# Fitting a nanobody to a short helix and its neighboring loops

How does a protein grip a surface made largely of prolines, glycines and exposed backbone, with a few hydrophobic side chains set among charged and polar ones? That was the problem posed by a site on a multiubiquitin domain-containing protein from Propionibacteriales. All structures and binding effects described here, however plausible, were computed rather than measured.

The target sequence, possibly one domain of the protein: MITATTETQKGPKHEVNLDGDVQPWPNPTITVPEIRGLAGWGEDQPVVMVDLKTNDERDLREDEVIDLKPGRGFSKKVKFKRGAK

The starting nanobody: QVQLVESGGGLVQPGGSLRLSCAASGFTDSILLMAWFRQAPGKEREGVSWLINSVGSTTYVDSVKDRFTISRHNANNTVYLQMNMLKPEDTAIYYCAAKVQIRVGGGNVNYWYWGQGTQVTVSS

Predicted complex (target, then binder):
């Protein structure tokens, strides 16, 4: 058996990449308020999901539940189109 | 002085319970979350439970779900880990950790602070 299978482990944990700050997270999913809380971002801070291979960004809805997959990260949306300036 | 001080560890029989406490003192900056980690002999440190202060949500690694409860008693940033139905595989040093946001220059940085750990041993 060649591809056998020493799947070393699915670790029971996932990781969340928060603007380069990677930390463990126990669930396969996360919400936008949780992302803000882990990162210490403001309660009104829009959050984007970043494809870490391409740097493409997608705005996240406030009610979204996000699957944690390899190659995904999260950042603040820092464009100044948000009404303030 | 910034400190996290764990207490409540000990020796207990399988099926027993312990309650760990973690008192945070000396923090003048925002604590974003407090968490418990554990490290068994010969294994990597693993996350056990998280409490995110801003939303009050609690989260657990699957192996302790329904047996352990993280809670906060509050004004002083003290968290507890109630551990029920303890098993020999729960034997580990349990560490309290806090993720803190500190303002530096024009931005914020996040740091983890760690306690020194408290031993939990589940054995006949």
């Amino acid at each position: 058996m060649i591809t056998a299978t020493t799947e070393t482990q699915k670790g029971p944990k996932h990781e969340v990449n928060l603007d380069g700050d990677v930390q463990p997270w126990p669930n396969p999913t996360i919400t936008v308020p949780e992302i803000r809380g882990l990162a210490g971002w403001g309660e009104d801070q829009p959050v984007v999901m970043v494809d870490l291979k391409t740097n493409d960004e997608r705005d996240l809805r406030e009610d979204e539940v996000i699957d944690l997959k390899p190659g995904r990260g999260f950042s603040k949306k820092v464009k100044f189109k948000r009404g303030a300036k | 002085q910034v400190q996290l001080v764990e207490s409540g560890g000990g020796l207990v029989q399988p099926g027993g319970s312990l309650r760990l406490s973690c008192a945070a003192s000396g923090f003048t900056d925002s604590i974003l979350l407090m968490a418990w980690f554990r490290q068994a002999p010969g294994k990597e440190r693993e996350g056990v439970s998280w409490l995110i202060n801003s939303v009050g949500s609690t989260t657990y690694v699957d192996s302790v779900k329904d047996r352990f409860t993280i809670s906060r008693h509050n004004a002083n940033n003290t968290v507890y880990l109630q551990m029920n139905m303890l098993k020999p595989e729960d034997t580990a040093i349990y560490y309290c950790a806090a993720k803190v946001q500190i303002r530096v220059g024009g931005g914020n940085v996040n740091y983890w602070y760690w306690g020194q750990g408290t031993q939990v041993t589940v054995s006949s």

Residues are numbered sequentially along each chain, not by an antibody convention. In the starting model, the nanobody's three binding loops (CDR1, CDR2 and CDR3) and part of its framework met the target's Asp21 to Pro26 stretch, its Pro33 to Ala39 helix and the adjoining Gly40. A script chose the nanobody mutations, applying each set to the best design so far, called the working design.

## Along the target helix

The first mutation was V55I, at a CDR2 valine that rested against target Pro33. The computed result was tighter binding, and this became the working design. Isoleucine kept the proline contact and also reached target Glu34, so its extra carbon probably helped cover more of the helix.

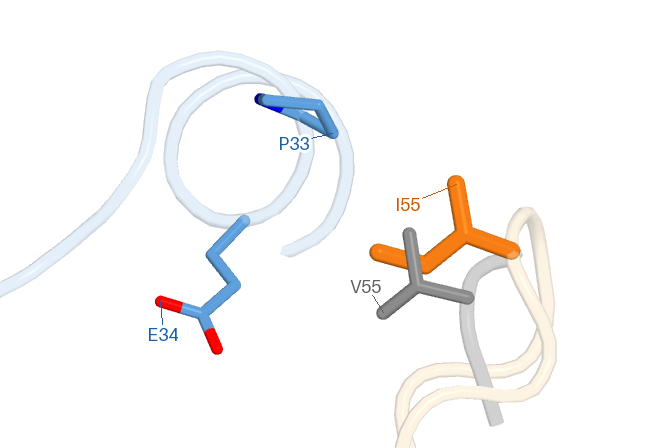
V55I beside target Pro33 and Glu34, with the old side chain in gray, the new one in orange and target residues in blue. Throughout, dashed lines are the polar contacts of just the one model drawn; the text counts only contacts that most of the models share.

L32W replaced a CDR1 leucine that lay against target Gly40. On this prediction, binding would be far weaker. No reliable bound arrangement emerged, though one possibility is that tryptophan was too bulky to sit so close to the target backbone.

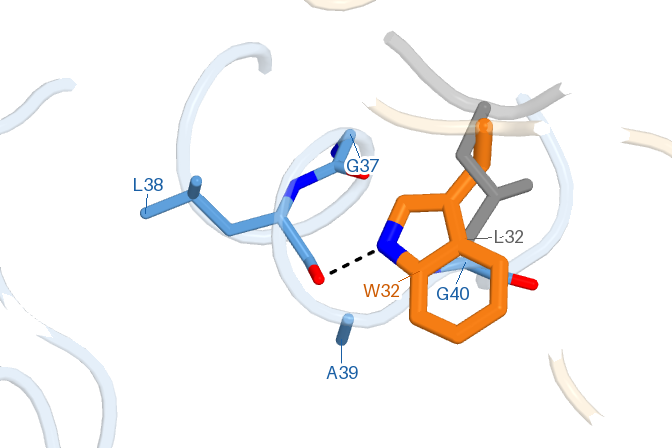
L32W near target Gly37, Leu38, Ala39 and Gly40.

S54F+Q101Y+N110Q changed three polar residues. Ser54 grazed target Gly37, Gln101 brushed target Ala39 and Gly40, and Asn110 hydrogen-bonded to the backbone of that same alanine. Relative to the working design, the predicted interaction was much weaker. The nanobody could not be placed with confidence. Crowding by the new rings or a displaced hydrogen bond could have been responsible.

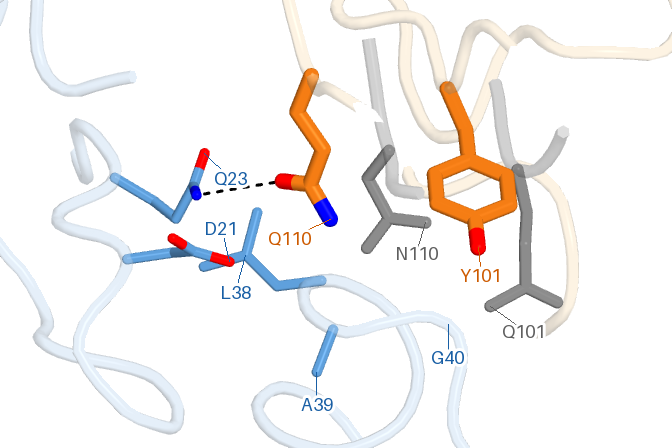
N110Q and Q101Y near target Asp21, Ala39 and Gly40.

L32T+L33Q+I52V altered the leucines touching target Gly40 and Leu38, along with an isoleucine nestled among target Trp25, Glu34, Gly37 and Leu38. Computed binding fell sharply, and the model offered no trustworthy complex. Each mutation removed hydrophobic surface, a plausible cost that could not be assigned to any one of them.

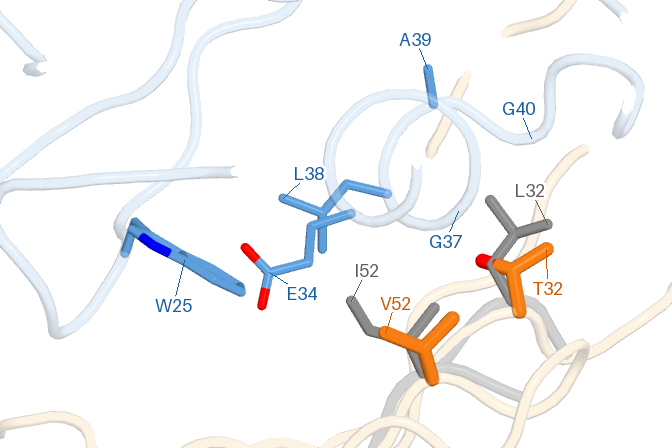
I52V and L32T, overlaid on the earlier pose, with target Trp25, Leu38 and Gly40.

L33K+I52H+S54E changed Leu33 beside target Leu38, Ile52 between target Trp25 and the helix, and Ser54 at the edge of target Gly37. The prediction was for far weaker binding. With no dependable structure, the reason remained a guess: charged and polar groups give up favorable contacts with water when buried, and this patch may have offered little in return.

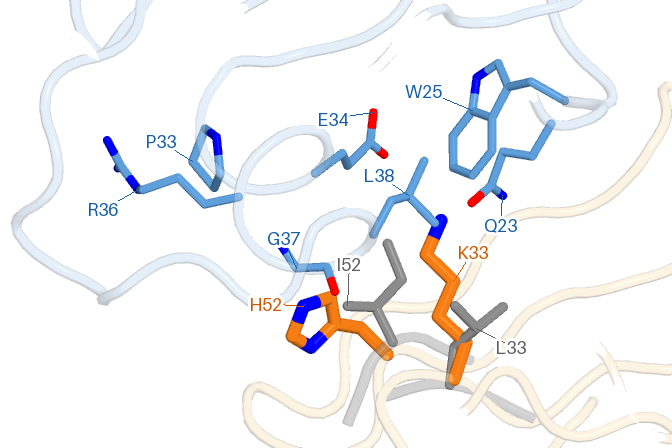
I52H and L33K, overlaid on the earlier pose, with target Trp25, Glu34, Gly37 and Leu38.

L32A+S54V+I55L involved the leucine on target Gly40, the serine skimming target Gly37 and the isoleucine on target Pro33 and Glu34. Compared with the working design, the modelled interaction was much weaker. Its geometry was uncertain, leaving no contacts to show which mutation mattered.

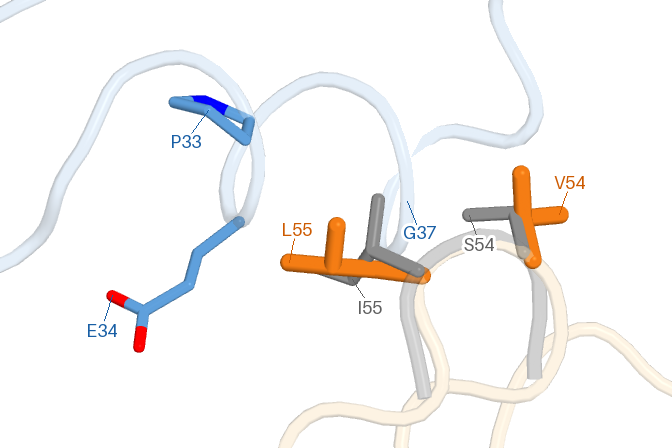
I55L and S54V, overlaid on the earlier pose, with target Pro33, Glu34 and Gly37.

I55G removed the side chain covering target Pro33 and Glu34. The calculation gave weaker binding. The nanobody shifted, leaving Gly55 in faint contact with target Glu43, while binder Ile52 lost its contacts with target Trp25 and Leu38. A side chain at position 55 therefore seemed to help seat the rest of CDR2, although glycine's flexibility may also have contributed.

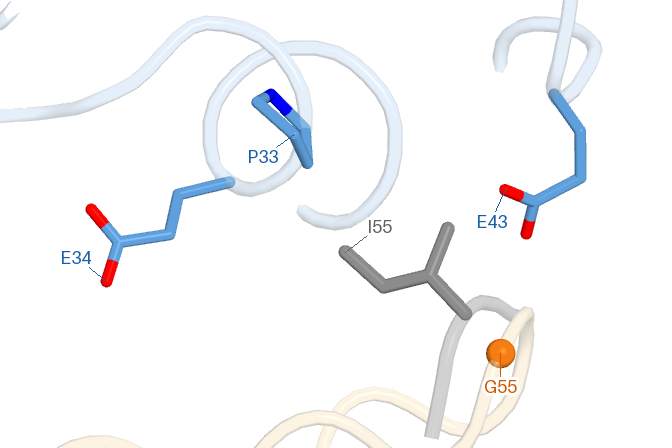
I55G with target Pro33, Glu34 and Glu43.

## CDR3 and the target strand

The working design still carried only V55I when K99H was tried. Lys99 formed a salt bridge with target Asp21 and hydrogen bonds to target Gln23 and the Leu38 backbone. On this prediction, the mutation would weaken binding greatly. No convincing complex was found. Histidine is shorter than lysine and mostly uncharged at neutral pH, so it probably could not serve the same partners.

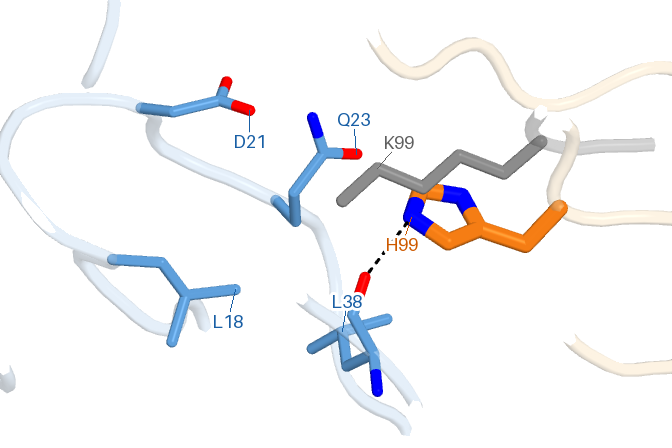
K99H among target Leu18, Asp21, Gln23 and Leu38.

W112F shrank a CDR3 aromatic residue that only brushed target Gln23. The predicted interaction was neither clearly stronger nor weaker, and tryptophan stayed. Phenylalanine settled against that glutamine, suggesting that either ring could fill this position.

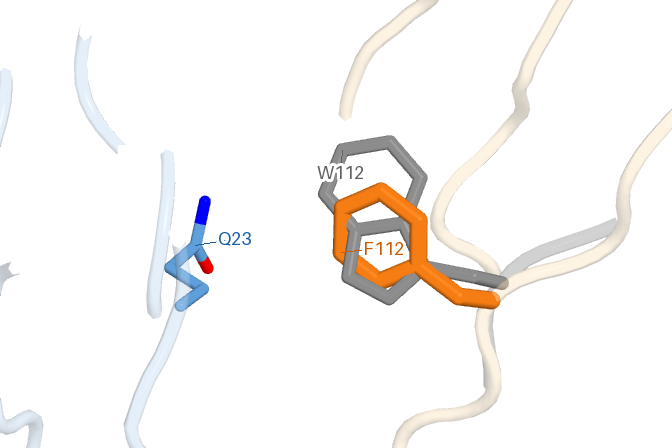
W112F beside target Gln23.

## The helix face and its surroundings

S30N+I55L+Y111E combined a swap at the isoleucine on target Pro33 and Glu34 with mutations at two residues that had no consistent target contact. Computed binding was tighter, and all three entered the working design. Leu55 touched the same pair of residues, while Asn30 and Glu111 found no lasting partners, so the contacts did not explain the gain. The result did show that I55L, part of an earlier unfavorable combination, was acceptable in different company.

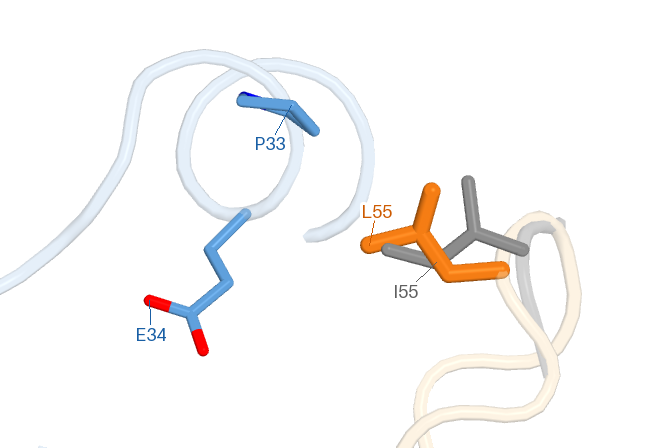
I55L beside target Pro33 and Glu34.

L33F put an aromatic ring in place of the CDR1 leucine touching target Leu38. Binding was predicted to become far stronger, and the mutation was kept. Phenylalanine leaned on the same target residue, and its broader face probably filled the space there more completely. The gain came even though binder Lys99 lost its hydrogen bond to the target Leu38 backbone, suggesting that this bond was dispensable.

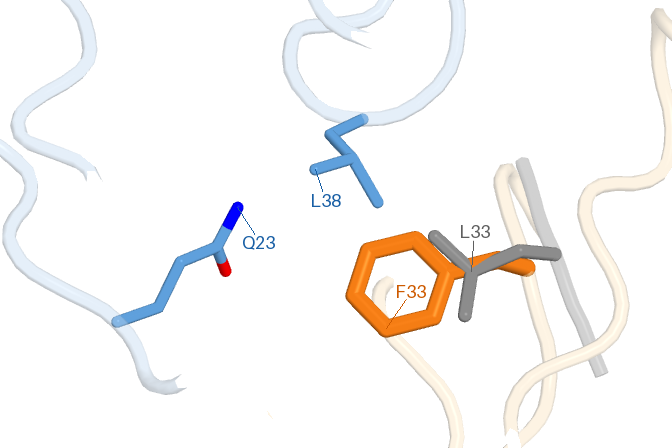
L33F with target Gln23 and Leu38.

I52H, this time alone, replaced the isoleucine lodged among target Trp25, Glu34, Gly37 and Leu38. Relative to the new working design, the modelled interaction was far weaker, with no well-defined bound position. A flat, polar ring was probably a poor substitute for a branched hydrocarbon in this niche.

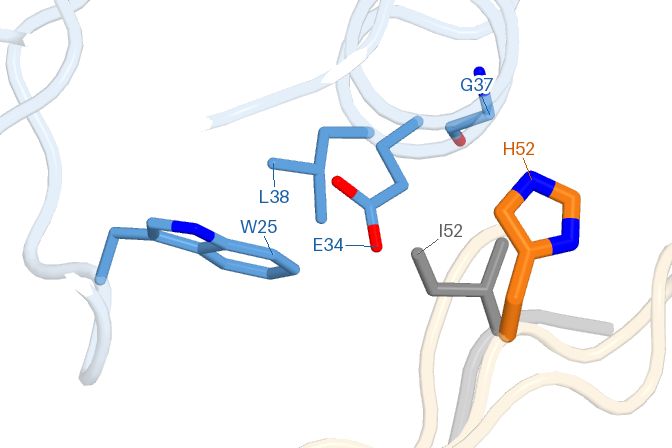
I52H, overlaid on the earlier pose, among target Trp25, Glu34, Gly37 and Leu38.

I52Y+L55T+Q101Y changed that same isoleucine, the leucine on target Pro33 and Glu34, and a glutamine then hydrogen-bonded to the target Gly40 backbone. The computed outcome was much weaker binding. The structure was too uncertain to interpret. Tyrosine may have overfilled position 52, but either of the other mutations could also have done the damage.

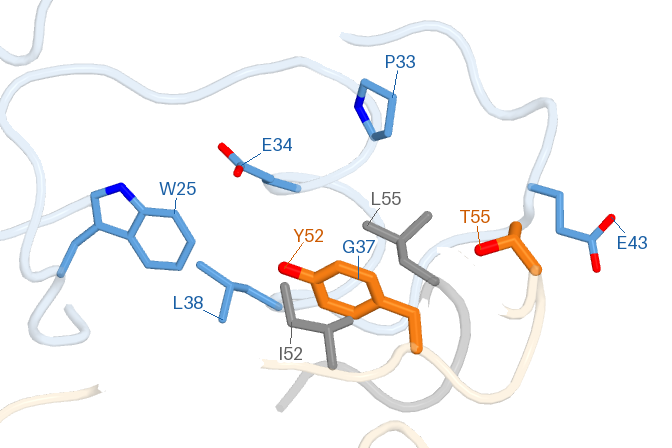
I52Y and L55T with target Trp25, Pro33, Glu34, Gly37 and Leu38.

## Between the strand and the helix

W50Y exchanged the CDR2 tryptophan lying across target Pro24, Trp25 and Pro26. On this prediction, binding would be about the same, so the mutation was not kept. Tyrosine hydrogen-bonded to the target Pro24 backbone and touched target Trp25, Pro26 and Leu38. Its new interactions may have roughly offset the loss of the larger ring.

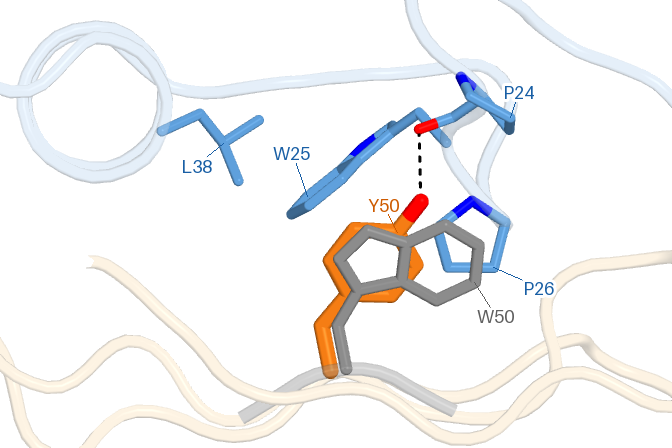
W50Y with target Pro24, Trp25, Pro26 and Leu38.

N110D replaced the CDR3 asparagine that hydrogen-bonded to the target Ala39 backbone. Against the working design, the predicted interaction was far weaker. The new aspartate sat close to target Asp21, bringing like charges together. Although similar in shape to asparagine, its charged side chain cannot donate a hydrogen bond, so repulsion and the lost bond probably both contributed.

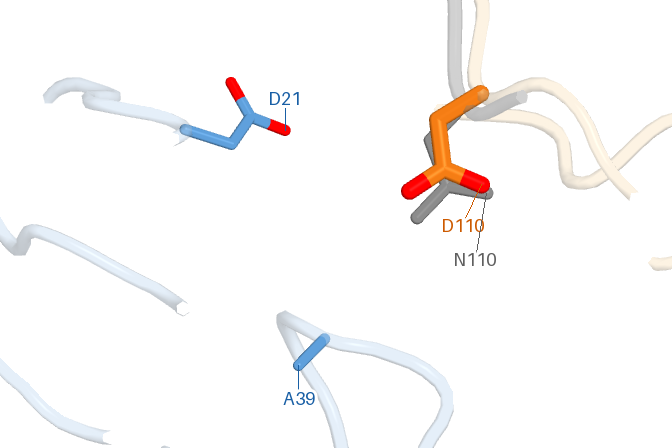
N110D near target Asp21 and Ala39, with the old binder overlaid on the new pose.

K99H came up again, now in the Phe33 background, where the lysine paired with target Asp21 and hydrogen-bonded to target Gln23. Computed binding was again much weaker. Histidine merely rested against the glutamine, with no salt bridge, and binder Asn110 lost its bond to the target Ala39 backbone. Lysine thus appeared both to supply a complementary charge and to steady nearby CDR3 contacts.

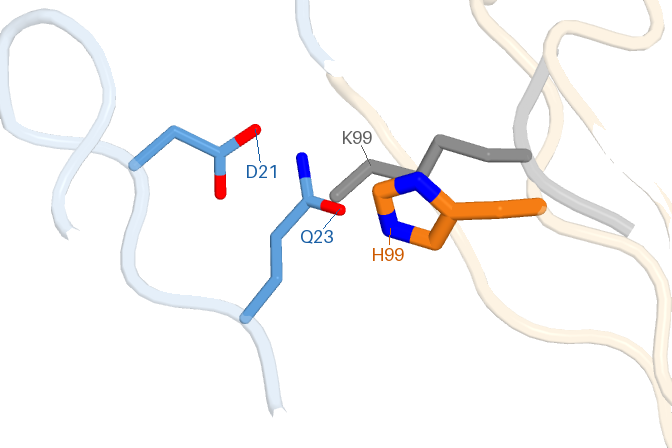
K99H beside target Asp21 and Gln23.

F33M+W50Y+L55Y changed the phenylalanine on target Leu38, the tryptophan across target Pro24 to Pro26, and the leucine on target Pro33 and Glu34. Binding was predicted to be far weaker, and no credible arrangement emerged. Because W50Y alone had been tolerated, suspicion fell on the other two mutations or on the combination.

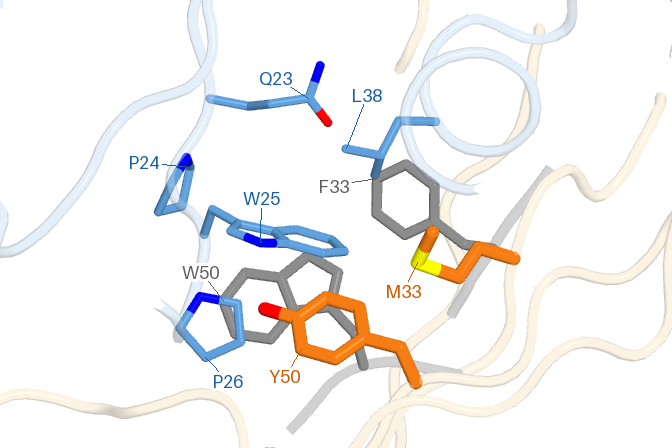
W50Y and F33M with target Gln23, Pro24, Trp25, Pro26 and Leu38.

## The whole interface

The best design overall carried S30N+L33F+V55L+Y111E and was predicted to bind far more strongly than the starting nanobody. Its interface was modelled with confidence and extended into the framework, where Phe37 touched target Pro24 and Glu44 formed a salt bridge with target Lys13.

The final sequence: QVQLVESGGGLVQPGGSLRLSCAASGFTDNILFMAWFRQAPGKEREGVSWLINSLGSTTYVDSVKDRFTISRHNANNTVYLQMNMLKPEDTAIYYCAAKVQIRVGGGNVNEWYWGQGTQVTVSS

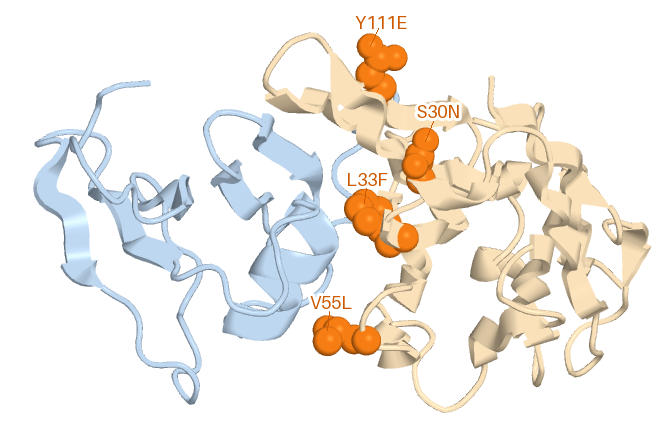
The final complex, with the target in pale blue, the nanobody in pale orange and the side chains that differ from the start as orange spheres.

The predictions favored well-fitted hydrophobic side chains along the target helix. Phenylalanine at binder position 33, against target Leu38, gave the clearest single gain. Isoleucine suited position 52, between target Trp25 and the helix, while isoleucine or leucine at 55 covered target Pro33 and Glu34. Elsewhere there was some freedom among aromatics, with tryptophan or tyrosine accepted at binder position 50 and tryptophan or phenylalanine at 112.

On the polar side, the predictions favored binder Lys99 opposite target Asp21 and Gln23, and a neutral Asn110 donating a hydrogen bond to the target Ala39 backbone. Binder Leu32 and Gln101 remained at target Gly40, although the glutamine was never tested alone. The binder changes they argued against were a bulky tryptophan at 32, a polar ring at 52, loss of the side chain at 55, histidine in place of the charged lysine at 99, and a negative charge at 110, next to the target's own Asp21.